# Tuning an antibody against a Paenibacillaceae iron-binding protein

The starting design is an antibody Fv against an iron-binding protein from Paenibacillaceae. Binder residues carry HC (heavy chain) or LC (light chain), target residues carry no chain label, and numbering is sequential along each chain.

Target: MSKVKITKYDEGPFVIQGSFELVDGSGNTFQTSDTIAVCRCGQSKTQPFCDATHKTCGFREASSAQ

Starting design: VH: QVQLQQSGAELMNPGASVKISCKSTGYIKGFSDTEWVKQRPGHGLEWMGEIYQLTGTVNHNEKFKGKAIFTADASSNTAYMELSSLTSEDSAVYYCARRATYKGIYESYWGQGTLVTVSA VL: DVLMTQTPLSLPVSLGDQASISCRSSQTLLSSYGVNLLEWYLQKPGQSPKLLIYKASNRYSGVPDRVSGSGSGTDFTLKISRVEAEDLGVYYCFQHYSYPFTFGGGTKLEIK

Every structure and every gain, loss or tie described here is computed, not measured.

HC D33, E35 and E50 form salt bridges with target K55, with the like-charged HC R99 nearby. HC F31 rests on Y9, P13, V15 and H54, while CDR-H3 hydrogen-bonds to D10 and E11. CDR-L1 lies along C57 to R60, and CDR-L3 meets K55 and T56.

## HC T55->I and LC S32->R/V35->A/H96->I

This variant is predicted to bind about as well as the start. HC I55 keeps threonine's packing on I36 and A37. LC R32 gains a hydrogen bond to Q43, and HC Y52 gains one to K55. However, LC A35 scarcely reaches R60, and LC I96 cannot make histidine's bond to the K55 backbone. Gains and losses may cancel.

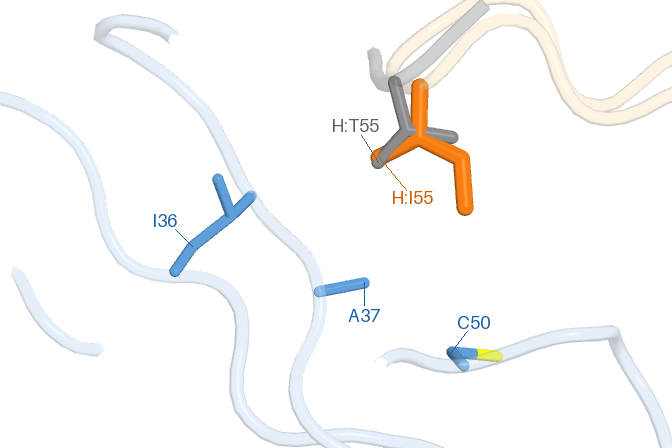
HC T55->I beside target I36, A37 and C50, with the old side chain gray, the new one orange and the target blue. The close-ups each come from a single predicted structure, whose polar contacts are dashed; the text follows the consensus of the predictions, so the two can differ.

## HC G104->K

Predicted binding is essentially unchanged. Glycine only grazes D10 and A62; lysine packs on A62 but finds no partner for its charge.

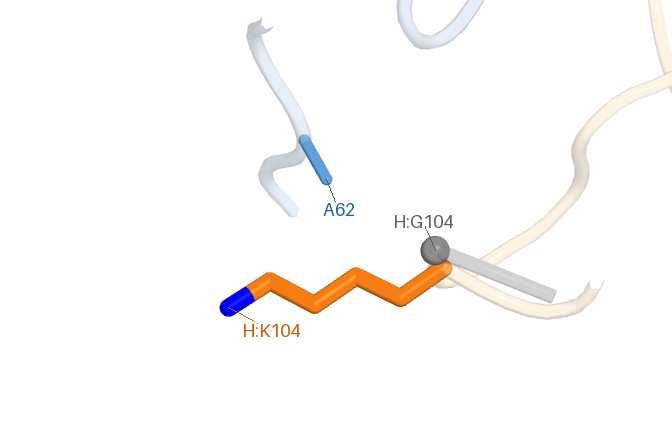
HC G104->K beside target A62.

## HC G30->I/L54->S/K103->N and LC Y33->V

The variant is predicted to bind worse, and its pose is too uncertain to read. LC Y33 normally bonds to the C41 backbone and covers C57, G58 and F59. Valine lacks both the hydroxyl and the ring, making it a plausible but unproven cause.

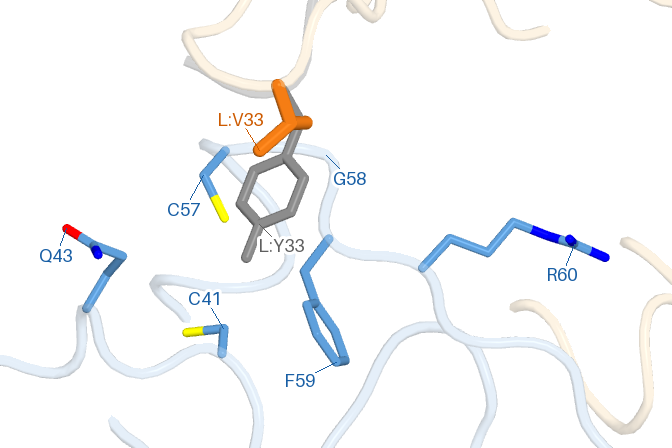
LC Y33->V with target C41, Q43 and C57 to R60.

## HC G30->L/N59->V and LC V35->R/Y99->M

This combination is predicted to bind worse, with no reliable pose. LC V35 packs on R60, so arginine there might be repelled. The variant also replaces LC Y99, which rests on T56, and HC G30, whose flexibility may matter to its loop.

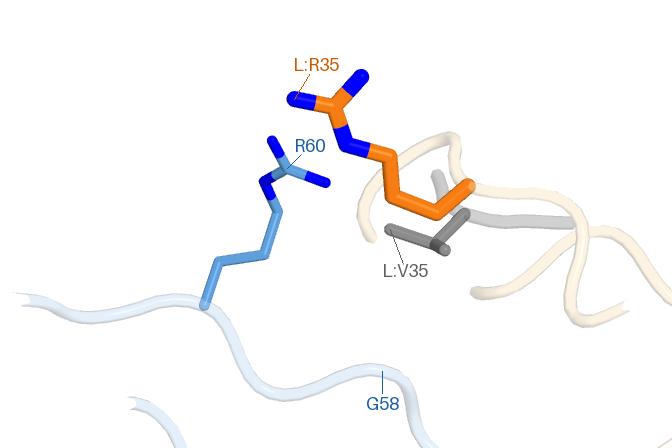
LC V35->R near target G58 and R60, with the variant overlaid on the earlier pose.

## HC K103->E and LC S31->L/F101->P

Predicted binding is worse, and the model cannot place the antibody with confidence. Leucine cannot reproduce the hydrogen bond from LC S31 to the C57 backbone, proline removes a ring lying on K55 and T56, and glutamate brings negative charge near D10. Their effects cannot be separated.

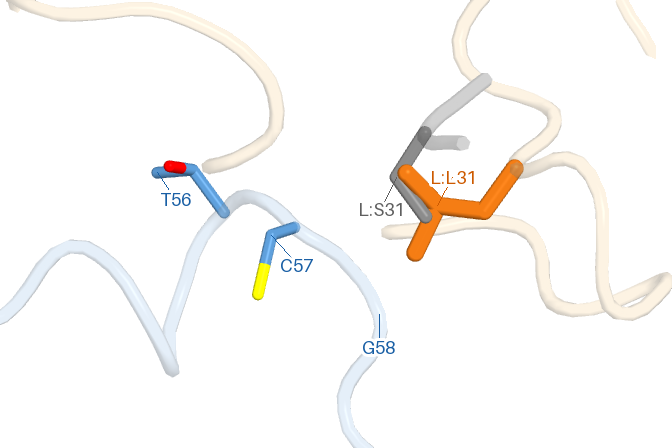
LC S31->L with target T56, C57 and G58.

## LC S32->N

Asparagine leaves predicted binding about level, so the start remains the current lead. Serine brushes C57, and asparagine brushes C57 and Q43, neither forming a firm contact.

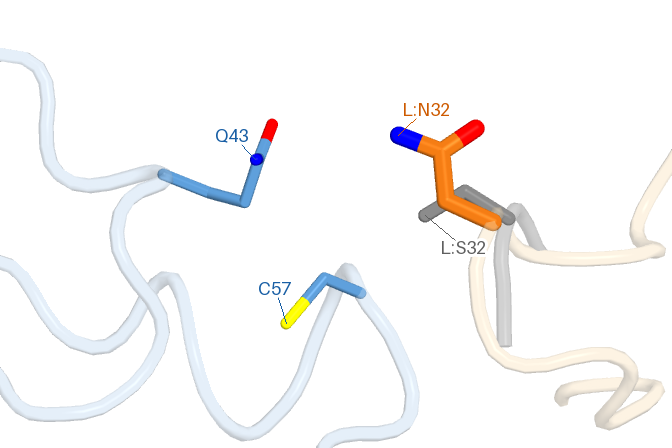
LC S32->N with target Q43 and C57.

## HC T57->I and LC Y97->V/Y99->R

This variant is predicted to bind far better and becomes the current lead. HC I57 packs on C50 and D51, where threonine hardly reached C50. LC R99 keeps tyrosine's contact with T56 and extends to A52, bonding to its backbone. LC V97, like its predecessor, only skims T56.

Elsewhere, HC L54 settles on V15 and LC Y33 gains a backbone bond with C57, while HC T55 eases off A37. Fuller coverage of C50 to A52 may explain the gain, though no mutation is isolated.

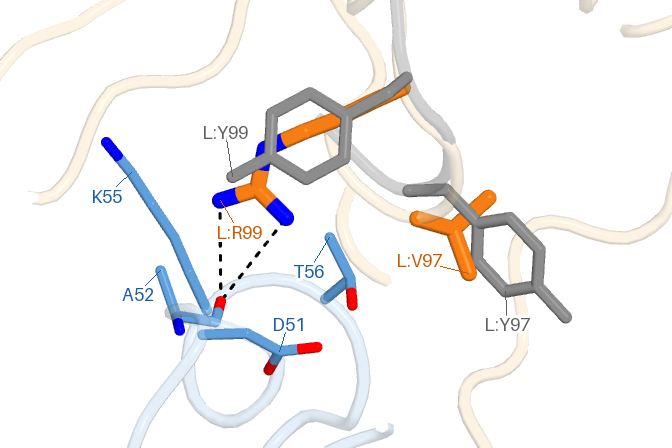
LC Y97->V/Y99->R with target D51, A52, K55 and T56.

## HC S108->K and LC H96->I/R99->F/F101->P

The variant is predicted to bind much like the current lead. LC I96 loses the K55 backbone bond, LC F99 and P101 give up steady contact around A52, K55 and T56, and HC 108 has none before or after. The contacts do not explain the tie, but it suggests these CDR-L3 side chains are not indispensable.

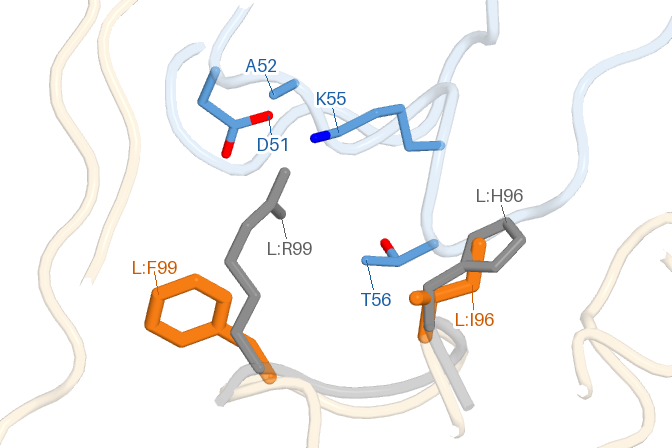
LC H96->I/R99->F with target D51, A52, K55 and T56.

## HC L54->F/I57->P/G104->Q and LC F101->I

Together these mutations are predicted to bind worse. HC L54 spans Y9, V15 and T35, whereas phenylalanine keeps only T35. HC P57 leaves C50 and D51, and LC I101 leaves K55 and T56. HC Q104 gains packing on A62, apparently too little to offset the losses.

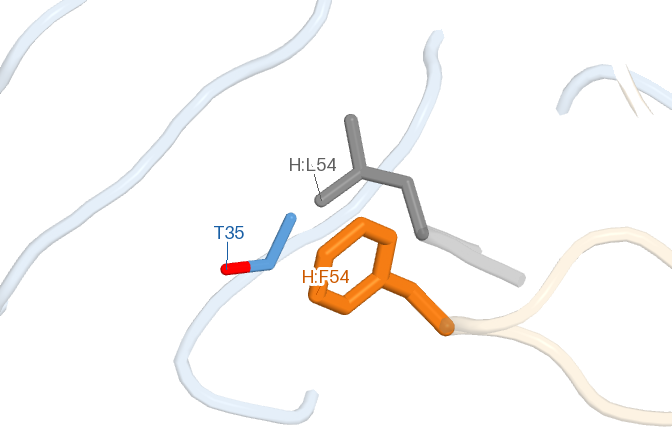
HC L54->F beside target T35, with the old binder overlaid on the new pose.

## HC Y52->W

Tryptophan makes little difference to predicted binding. Its larger ring reaches beyond A52 to H54 and K55, but HC L54 loses V15, HC I57 loses C50 and LC R99 stops packing on A52. The bulk seems to trade some contacts for others.

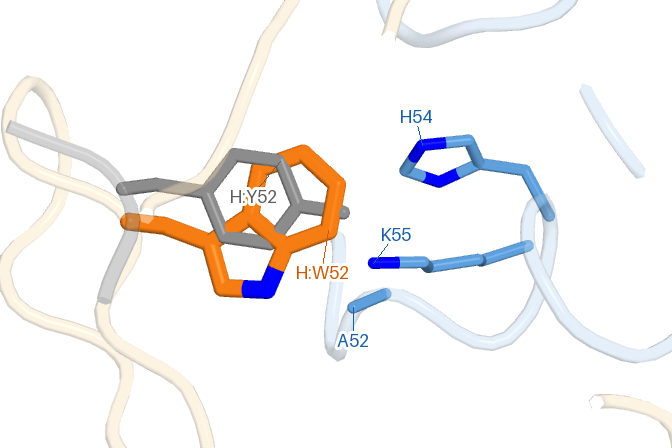
HC Y52->W with target A52, H54 and K55.

## HC E50->R/L54->F/R99->P and LC S32->N

This variant is predicted to bind worse. HC R50 packs on A52 but gives up a salt bridge with K55, a likely cost even though HC P99 removes a like charge nearby. HC F54 again misses Y9 and V15, while LC N32 preserves the bond serine now makes to Q43. HC T101 also loses its hydrogen bond to E11.

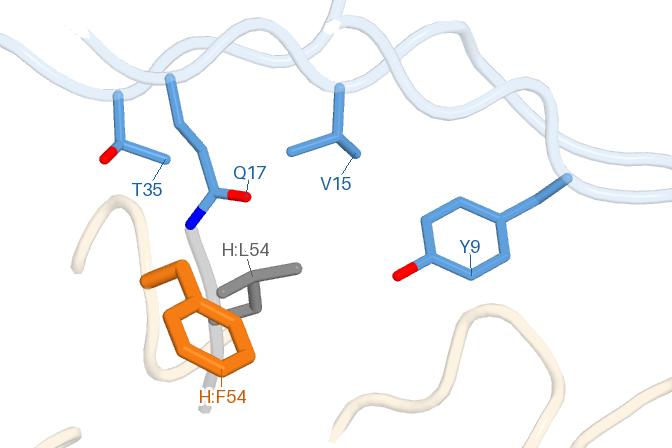
HC L54->F with target Y9, V15, Q17 and T35.

## HC F31->Y/D33->E/T55->A

The prediction is a tie with the current lead. HC Y31 covers the same patch as phenylalanine, HC E33 keeps the K55 salt bridge, and HC A55 meets A37 as lightly as threonine does. Conserving the ring and the charge seems to preserve their roles.

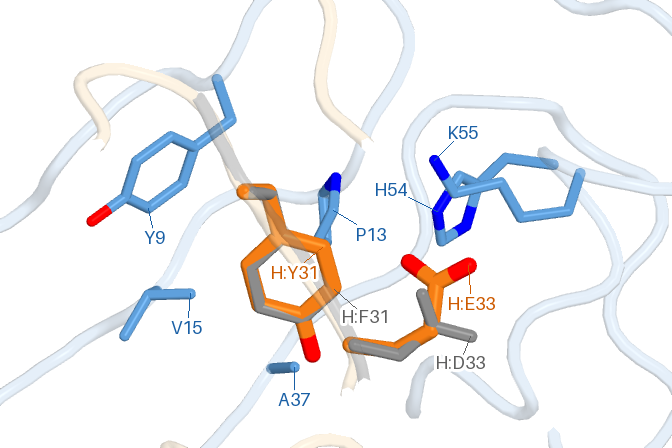
HC F31->Y/D33->E with target Y9, P13, V15, A37, H54 and K55.

## HC T55->M

Methionine is predicted to bind better and is carried forward. Threonine only grazes V15 and A37, while the long, flexible, nonpolar methionine packs on A37 and C50. HC G104 also gains a backbone bond to D10, although HC I57 cedes C50 and LC R99 loosens from A52. This lone mutation suggests that reach matters here.

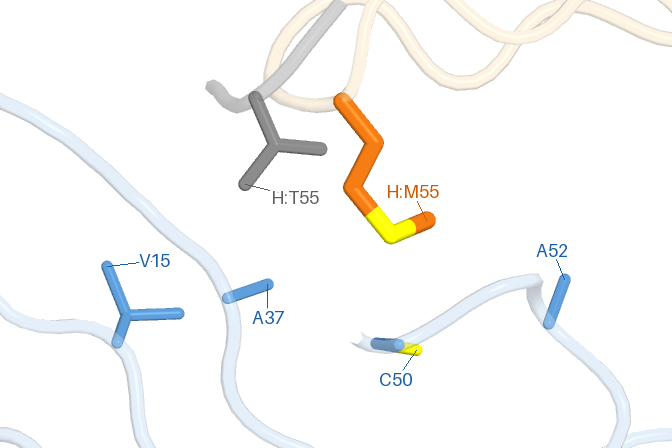
HC T55->M with target V15, A37, C50 and A52.

## HC M55->I and LC H96->I/R99->I

These mutations are predicted to bind worse than the current lead. The shorter HC I55 keeps A37 but yields C50 to HC I57. LC I96 loses the K55 backbone bond, LC I99 drops arginine's light contacts, and LC S32 loses a bond to the C57 backbone. The result fits a preference for methionine without isolating it.

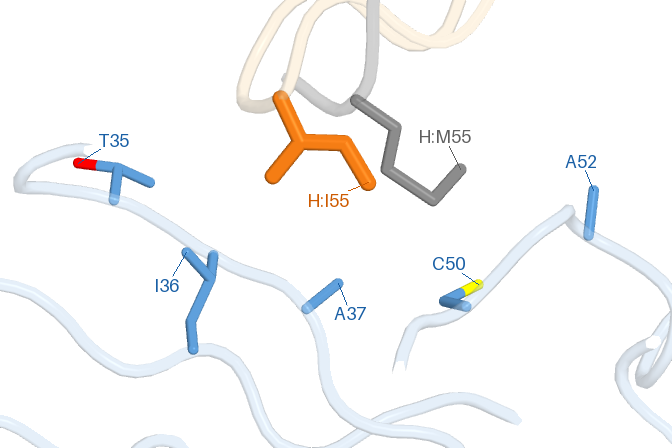
HC M55->I with target T35, I36, A37, C50 and A52.

## HC L54->I/R99->G/K103->N and LC H96->I

The variant is predicted to bind better and becomes the current lead. HC G99 removes a positive charge beside K55, plausibly easing repulsion. HC N103 keeps the backbone bond to D10 and adds a hydrogen bond to S64. HC I54 holds V15 but not T35, and LC I96 forgoes the K55 backbone bond. Both HC K103->N and LC H96->I also appear in poorer variants, so credit belongs to the combination.

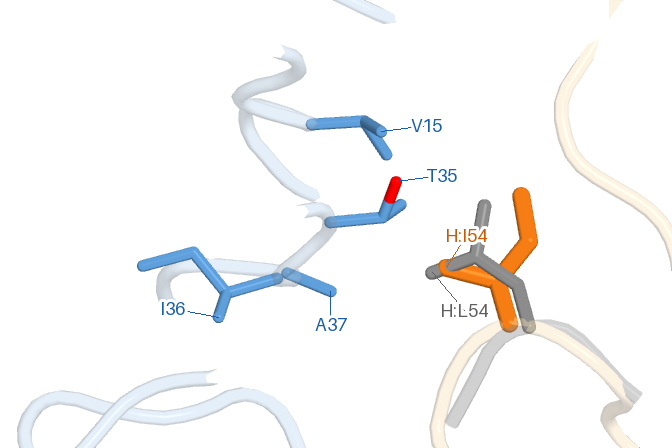
HC L54->I with target V15, T35, I36 and A37.

## What the target wants

The best design overall carries HC L54->I/T55->M/T57->I/R99->G/K103->N and LC H96->I/Y97->V/Y99->R. It is predicted to bind far better than the start, with moderate confidence in the modelled interface.

Final design: VH: QVQLQQSGAELMNPGASVKISCKSTGYIKGFSDTEWVKQRPGHGLEWMGEIYQIMGIVNHNEKFKGKAIFTADASSNTAYMELSSLTSEDSAVYYCARGATYNGIYESYWGQGTLVTVSA VL: DVLMTQTPLSLPVSLGDQASISCRSSQTLLSSYGVNLLEWYLQKPGQSPKLLIYKASNRYSGVPDRVSGSGSGTDFTLKISRVEAEDLGVYYCFQIVSRPFTFGGGTKLEIK

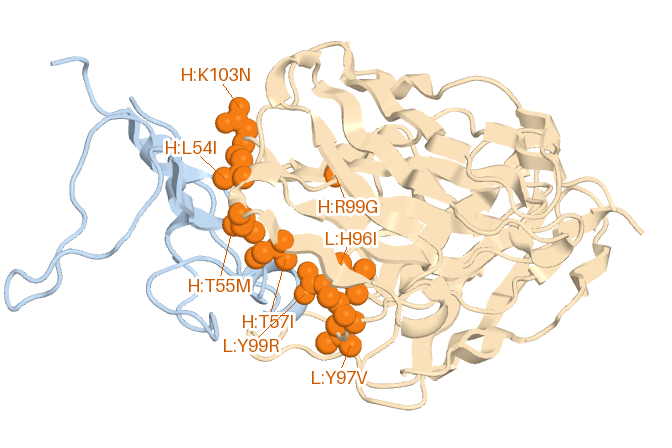
The final complex, with the target pale blue, the binder pale orange and changed side chains as orange spheres.

The predictions favor acidic residues at HC 33, 35 and 50 around target K55, and an aromatic ring at HC 31 over Y9, P13, V15 and H54. In CDR-H2 they favor aliphatic side chains: leucine or isoleucine at HC 54 on V15, methionine at HC 55 across A37, C50 and A52, and isoleucine at HC 57 on D51.

The best models also keep polar HC T101 and N103 against D10, E11 and S64, LC K55 paired with E11, and LC S31 and Y33 bonded to the target backbone at C57 and C41. CDR-L3 appears more tolerant of change.

On the evidence of combined mutations, the predictions disfavor positive charge near target K55 or R60, phenylalanine at HC 54, bulk at HC 30, and loss of the LC S31 or Y33 side chains.